A lysine in a loop near the N-terminus stands out in this site on a bacterial DUF488 domain-containing protein. Serines and an arginine surround it, with two aspartates and a partly hydrophobic helical surface nearby. The binder is an antibody Fv, with its heavy chain (HC) and light chain (LC) each numbered sequentially. Every structure and every effect on binding described here comes from computation, not experiment.

Target sequence: MVESVSSRSKSLVDVFTAQFQYSGSDRLDITVKGQDPLGRYFAPSWYLVNEFKYRGLSKSKYKETYLLLMIKSREKHSQEWKELLARDKVTLVCFCKAGTFCHRLLLANFLEELGAVYKGERRLRDVR

Starting binder: VH: QVQLQQSGAELARPGASVKLSCKASGYTFTRYDYNWVKQRTGQGLEWIGEINLVAGFEYYNEKFKGKATLTADKSSSTAYMQLSSLTSEDSAVYFCTRTPSSKTTDPDPGEYWGQGTLVTVSA VL: QAVVTQESALTTSPGETVTLTCRSSTGAVTRRKPANWVQEKPDHLFTGLIGGTTNRYPGVPARFSGSLIGDKAALTITGAQTEDEAIYFCALVTVTQTVFGGGTKLTVL

In the starting design, our first baseline, target Lys10 forms a salt bridge with HC Glu50 and a hydrogen bond with the backbone of LC Val95. HC Phe57 rests on the helical surface, while LC Arg31 and Arg32 pair with target Asp14 and Asp88, respectively. Below, residues without a chain label belong to the target.

## HC P100N, LC N36Q and LC G52S

Upon these three replacements, the complex is predicted to form far less readily. In the baseline, LC Asn36 packs against Ser9, and HC Pro100 and LC Gly52 graze the same loop. The mutant cannot be placed reliably on the target. Larger or more flexible side chains may fit poorly here, but their effects cannot be separated.

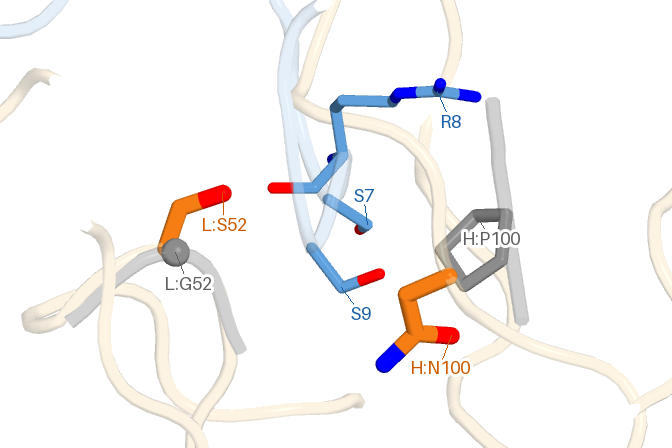
HC P100N and LC G52S are overlaid on the baseline pose near Ser7, Arg8 and Ser9, with old side chains gray, new ones orange and target residues blue. These views use one predicted model apiece and draw its polar contacts as dashes; some don't hold up in repeat predictions, and the text doesn't count them.

## HC G56Y, HC S101Q and LC R32K

This form of the binder is expected to grip the target far less tightly, and its position becomes uncertain. HC Gly56 originally lies near Arg74, and HC Ser101 against Arg8. LC Arg32 supplements its salt bridge with hydrogen bonds to the backbone of Ser11, Leu12, Arg87 and Asp88. Lysine keeps the charge but lacks arginine's broad array of donors, one possible cause among the three replacements.

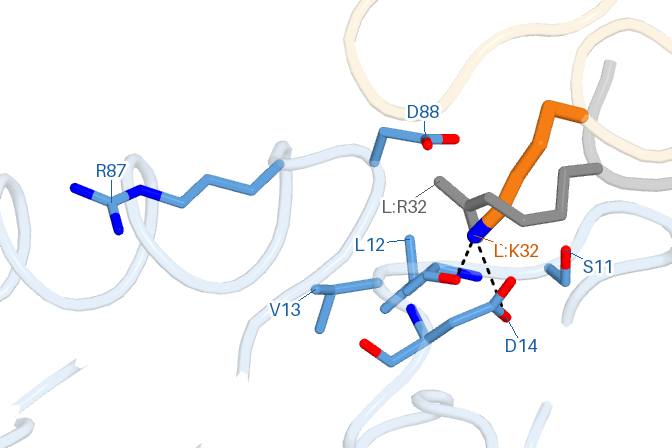
LC R32K is shown with Ser11, Leu12, Asp14, Arg87 and Asp88.

## LC K33N

K33N within CDR-L1 is predicted to favor binding. Neither side chain touches the target steadily, so the effect is probably indirect. LC Arg31 gains a salt bridge to Asp88 and no longer sits near the like-charged Lys119, and HC Pro100 settles against Arg8, although backbone hydrogen bonds to Arg87 and Gly115 disappear. Removing the third of three consecutive positive charges may let the loop seat better. This mutant becomes the baseline.

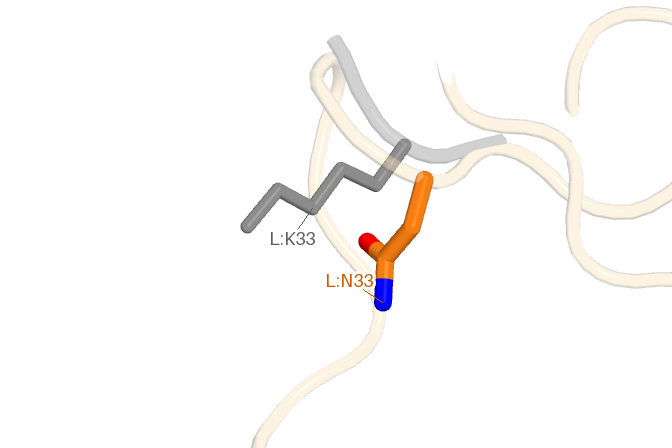
LC K33N is shown with no target residue close enough to draw.

## HC A55V, HC P100S and LC R31H

With these replacements, the modelled complex forms far less readily and has no dependable geometry. Baseline HC Ala55 skims Arg74 and Leu114, HC Pro100 packs against Ser7 and Arg8, and LC Arg31 bridges Asp14 and Asp88. Histidine, shorter and mostly neutral, is a poor partner for two carboxylates, though valine's branching or the loss of proline's rigidity could also matter.

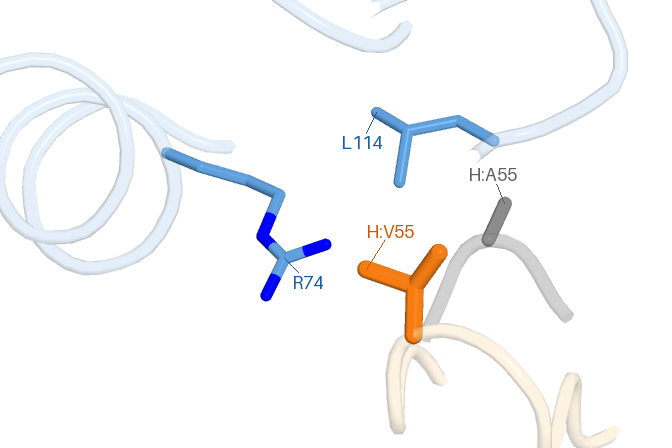
HC A55V is overlaid on the baseline pose beside Arg74 and Leu114.

## HC F57W, LC P34H and LC N36A

The predicted grip of this mutant is far weaker, and no clear binding position emerges. Baseline HC Phe57 packs against Arg74, Ser78, Trp81, Lys82 and Leu85, whereas LC Pro34 and Asn36 only brush the loop around Ser9. Tryptophan may be too large for the helical patch, but it is not tested alone.

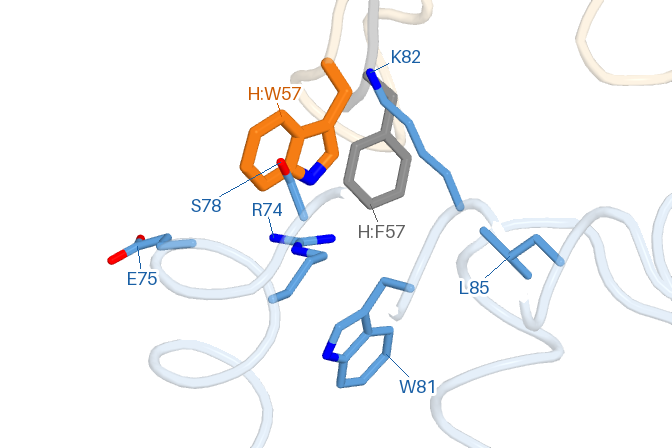
HC F57W is overlaid on the baseline pose among Arg74, Ser78, Trp81, Lys82 and Leu85.

## HC N52D, HC T104P and LC V95I

Together, these replacements strongly disfavor binding in the calculation. HC Asp52 turns a slight contact with Lys10 into a salt bridge, HC Asp33 adds another, and HC Pro104 makes a new contact with Arg8. LC Ile95 still packs against Leu12 and Ala86 but loses valine's backbone hydrogen bond to Lys10, while LC Arg31 releases Asp88. Those losses, or crowding of carboxylates around one lysine, may outweigh the gains.

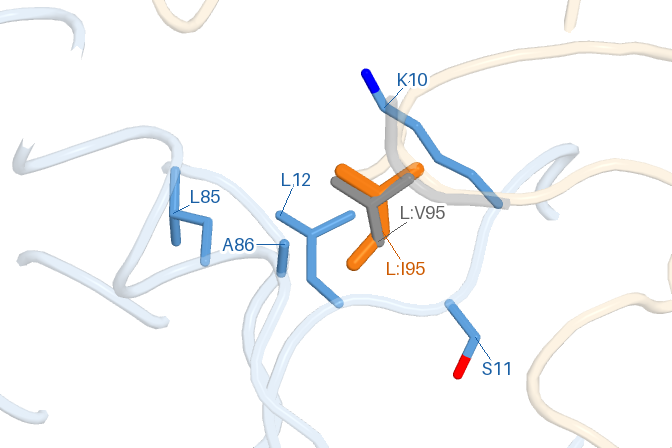
LC V95I is shown with Lys10, Ser11, Leu12, Leu85 and Ala86.

## HC K103R

Upon K103R in CDR-H3, the complex is expected to form about as readily. Lysine packs against Glu113, whereas arginine only grazes Arg8, Glu113 and Gly115, and HC Pro100 leaves Arg8. The position appears peripheral, accepting either long, positive side chain. The baseline keeps lysine.

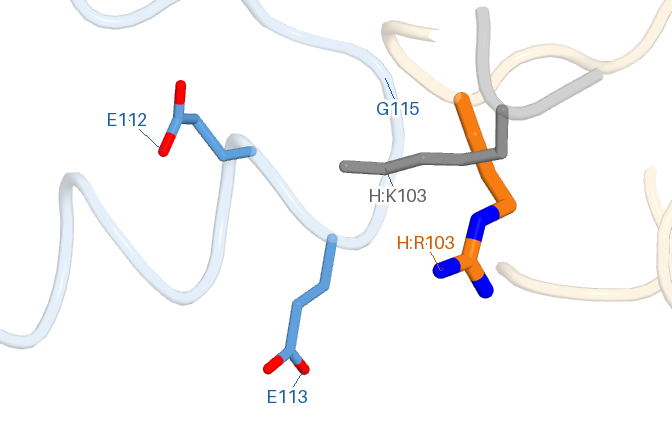
HC K103R is shown near Glu112, Glu113 and Gly115.

## LC R32G

The R32G form is predicted to hold the target far less tightly. Baseline LC Arg32 bridges Asp14 and Asp88 and donates hydrogen bonds to the backbone of Ser11, Leu12 and Asp88. Glycine makes no lasting contact, and a regained bond from HC Ser102 to the Gly115 backbone does not compensate. This single replacement points to the arginine as an anchor spanning separate segments of the target.

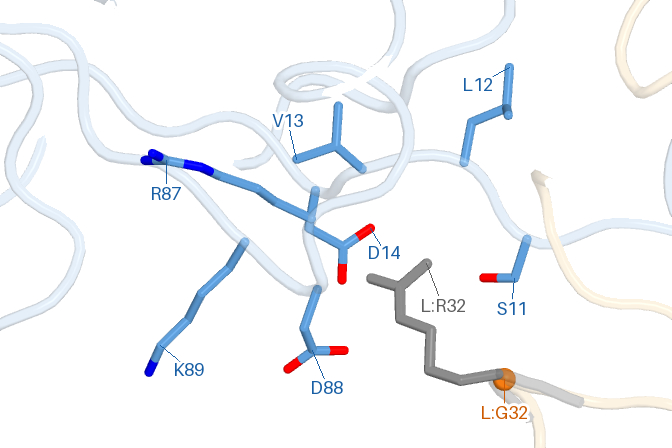
LC R32G is shown with Ser11, Leu12, Asp14 and Asp88.

## HC F57Y

F57Y within CDR-H2 disfavors predicted binding. Tyrosine gains a hydrogen bond to Arg74 and keeps most of phenylalanine's packing, but loses contact with Trp81. Accommodating the hydroxyl probably shifts the ring, and the polar bond seems not to repay the lost hydrophobic contact.

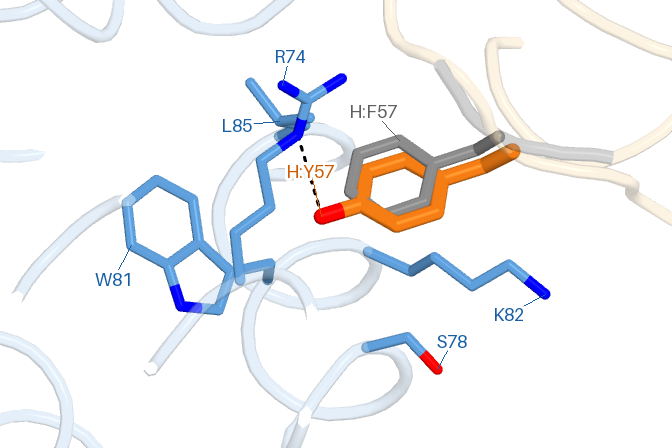
HC F57Y is shown with Arg74, Ser78, Trp81, Lys82 and Leu85.

## HC Y59E

Upon Y59E, the complex forms far less readily in the model, which finds no convincing placement. Baseline HC Tyr59 packs against Lys82. Although glutamate might seem a natural partner for lysine, the result suggests that the ring's broad surface matters more than an opposite charge.

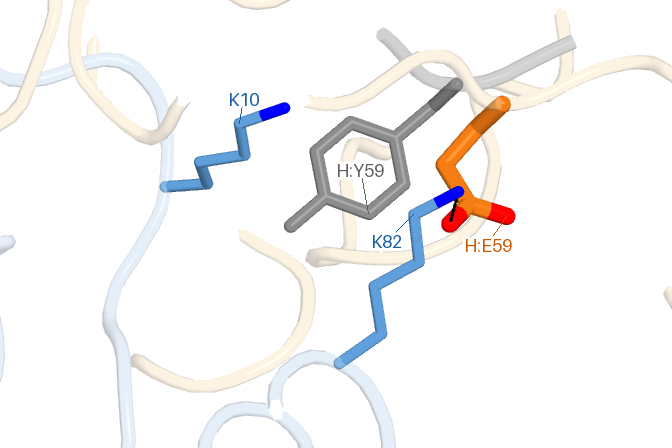
HC Y59E is shown with Lys10 and Lys82.

## HC F57L, HC S101R and LC R32N

This form is computed to grip far less tightly, with its orientation unresolved. Leucine offers the helical patch less surface than HC Phe57, and asparagine lacks the reach and charge of LC Arg32. At HC Ser101, arginine also introduces a like charge beside Arg8. Any of these could contribute.

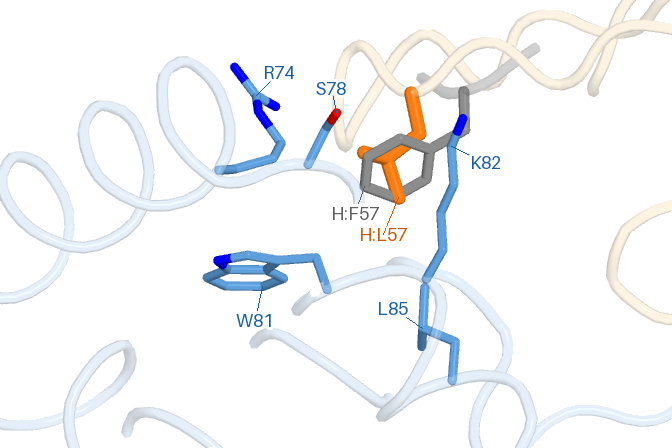
HC F57L is shown with Arg74, Ser78, Trp81, Lys82 and Leu85.

## HC T99S, HC P109N and LC N55I

These replacements have a roughly neutral influence on predicted binding. HC Ser99 skims Ser9 as threonine does, and HC Asn109 trades proline's packing against Ser7 for a backbone hydrogen bond. LC Ile55 packs against Ser6, where asparagine only brushes Val5 and Ser7. This edge seems tolerant, although opposing effects could cancel. The baseline is unchanged.

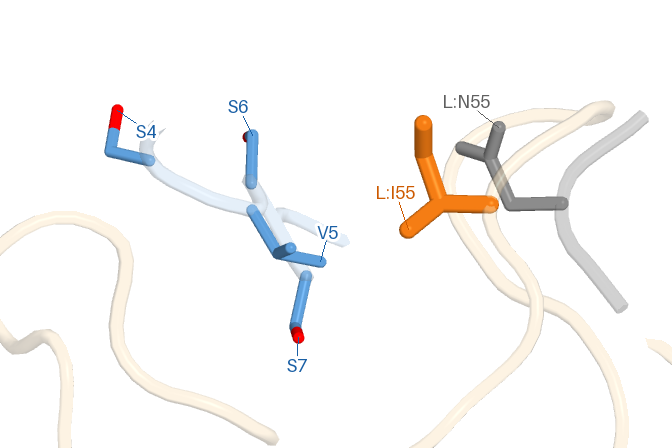
LC N55I is shown beside Ser4, Val5, Ser6 and Ser7.

## HC S102D

Upon S102D, the complex is predicted to form less readily. Aspartate gives up serine's packing against Gly115 and forms a salt bridge with Arg8, while HC Pro100 loses its contact there. The contacts alone do not explain the decline, but the new ion pair may not repay the cost of stripping water from a carboxylate.

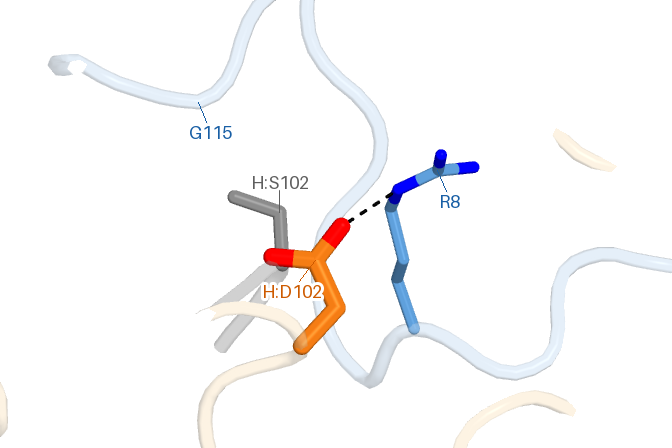
HC S102D is shown with Arg8 and Gly115.

## HC A55Q, HC Y59R and HC P109R

The expected grip of this form is far weaker, and its placement is unreliable. Glutamine lengthens HC Ala55 near Leu114, while arginines replace HC Tyr59 against Lys82 and HC Pro109 against Ser7. Loss of the tyrosine ring is a plausible cause, consistent with Y59E, and both arginines approach already positive surfaces.

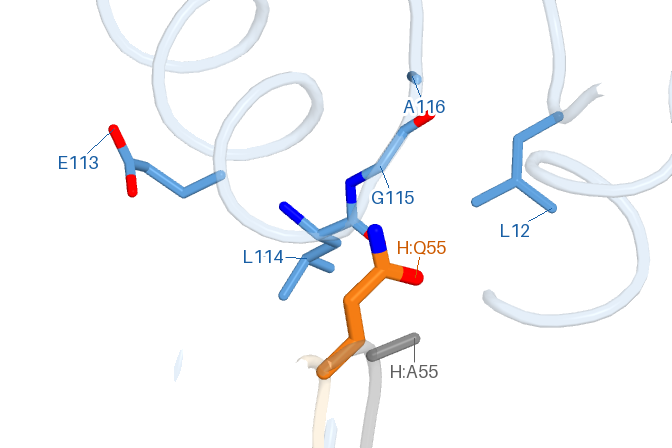
HC A55Q is overlaid on the baseline pose near Leu12, Glu113, Leu114 and Gly115.

## HC A55Q, LC N55K and LC V93I

This combination strongly favors binding in the prediction. HC Gln55 reaches Leu85, whereas alanine only skims Arg74 and Leu114. LC Lys55 turns a glancing contact with Ser7 into packing, and LC Ile93 extends valine's contact with Lys10 to Ser9. LC Arg31 and Arg32 gain hydrogen bonds to Ser11, as does LC Asn36 to Ser9. Longer side chains seem to fill gaps around the existing anchors, though none can be credited individually. The presence of A55Q in the previous mutant shows how much its partners matter. All three replacements are kept.

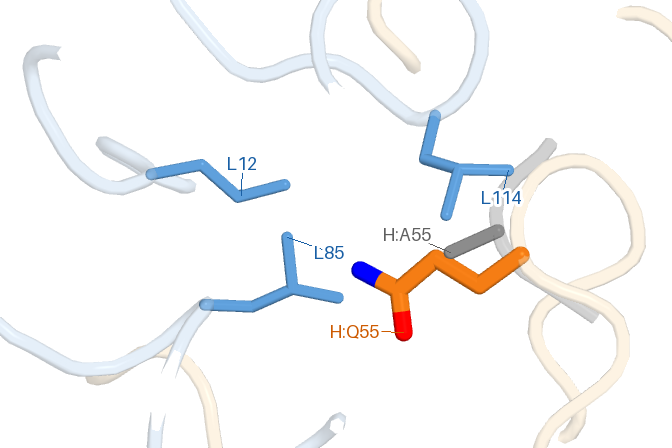
HC A55Q is shown with Leu12, Leu85 and Leu114.

## What the target asks of a binder

The best design combines HC A55Q with LC K33N, N55K and V93I. Its modelled interface is confident, and it is predicted to bind far better than the starting design.

Final binder: VH: QVQLQQSGAELARPGASVKLSCKASGYTFTRYDYNWVKQRTGQGLEWIGEINLVQGFEYYNEKFKGKATLTADKSSSTAYMQLSSLTSEDSAVYFCTRTPSSKTTDPDPGEYWGQGTLVTVSA VL: QAVVTQESALTTSPGETVTLTCRSSTGAVTRRNPANWVQEKPDHLFTGLIGGTTKRYPGVPARFSGSLIGDKAALTITGAQTEDEAIYFCALITVTQTVFGGGTKLTVL

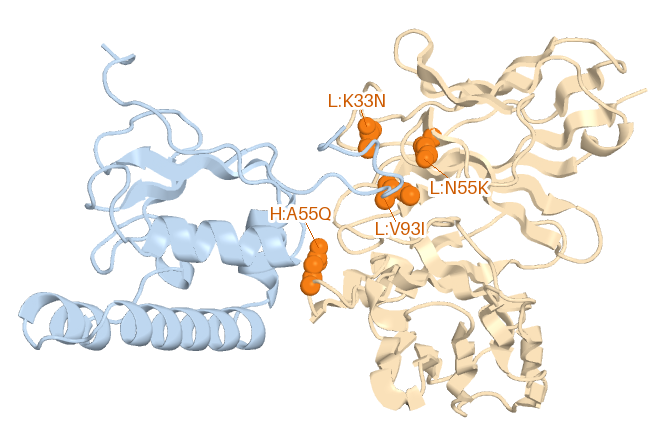
The final complex is shown with the target pale blue, the binder pale orange and the replaced side chains as orange spheres.

The predictions favor three main attachments. Asp14, Asp88 and the nearby backbone call for the reach and hydrogen bond donors of LC Arg32, supported by LC Arg31 and a neutral asparagine at LC 33. The helical surface prefers aromatic packing, with HC Phe57 against Trp81 and HC Tyr59 against Lys82. Lys10 is held by HC Glu50 and the backbone of LC Val95, with LC Ile93 alongside. Around these attachments, longer side chains at HC 55 and LC 55 and 93 are favored as a set.

The predictions argue against removing the side chain of LC Arg32, adding a hydroxyl to HC Phe57 or exchanging HC Tyr59 for a charged residue. They also discourage adding carboxylates simply because the target offers a positive charge, since every mutant that does so near Arg8, Lys10 or Lys82 is computed to bind less well.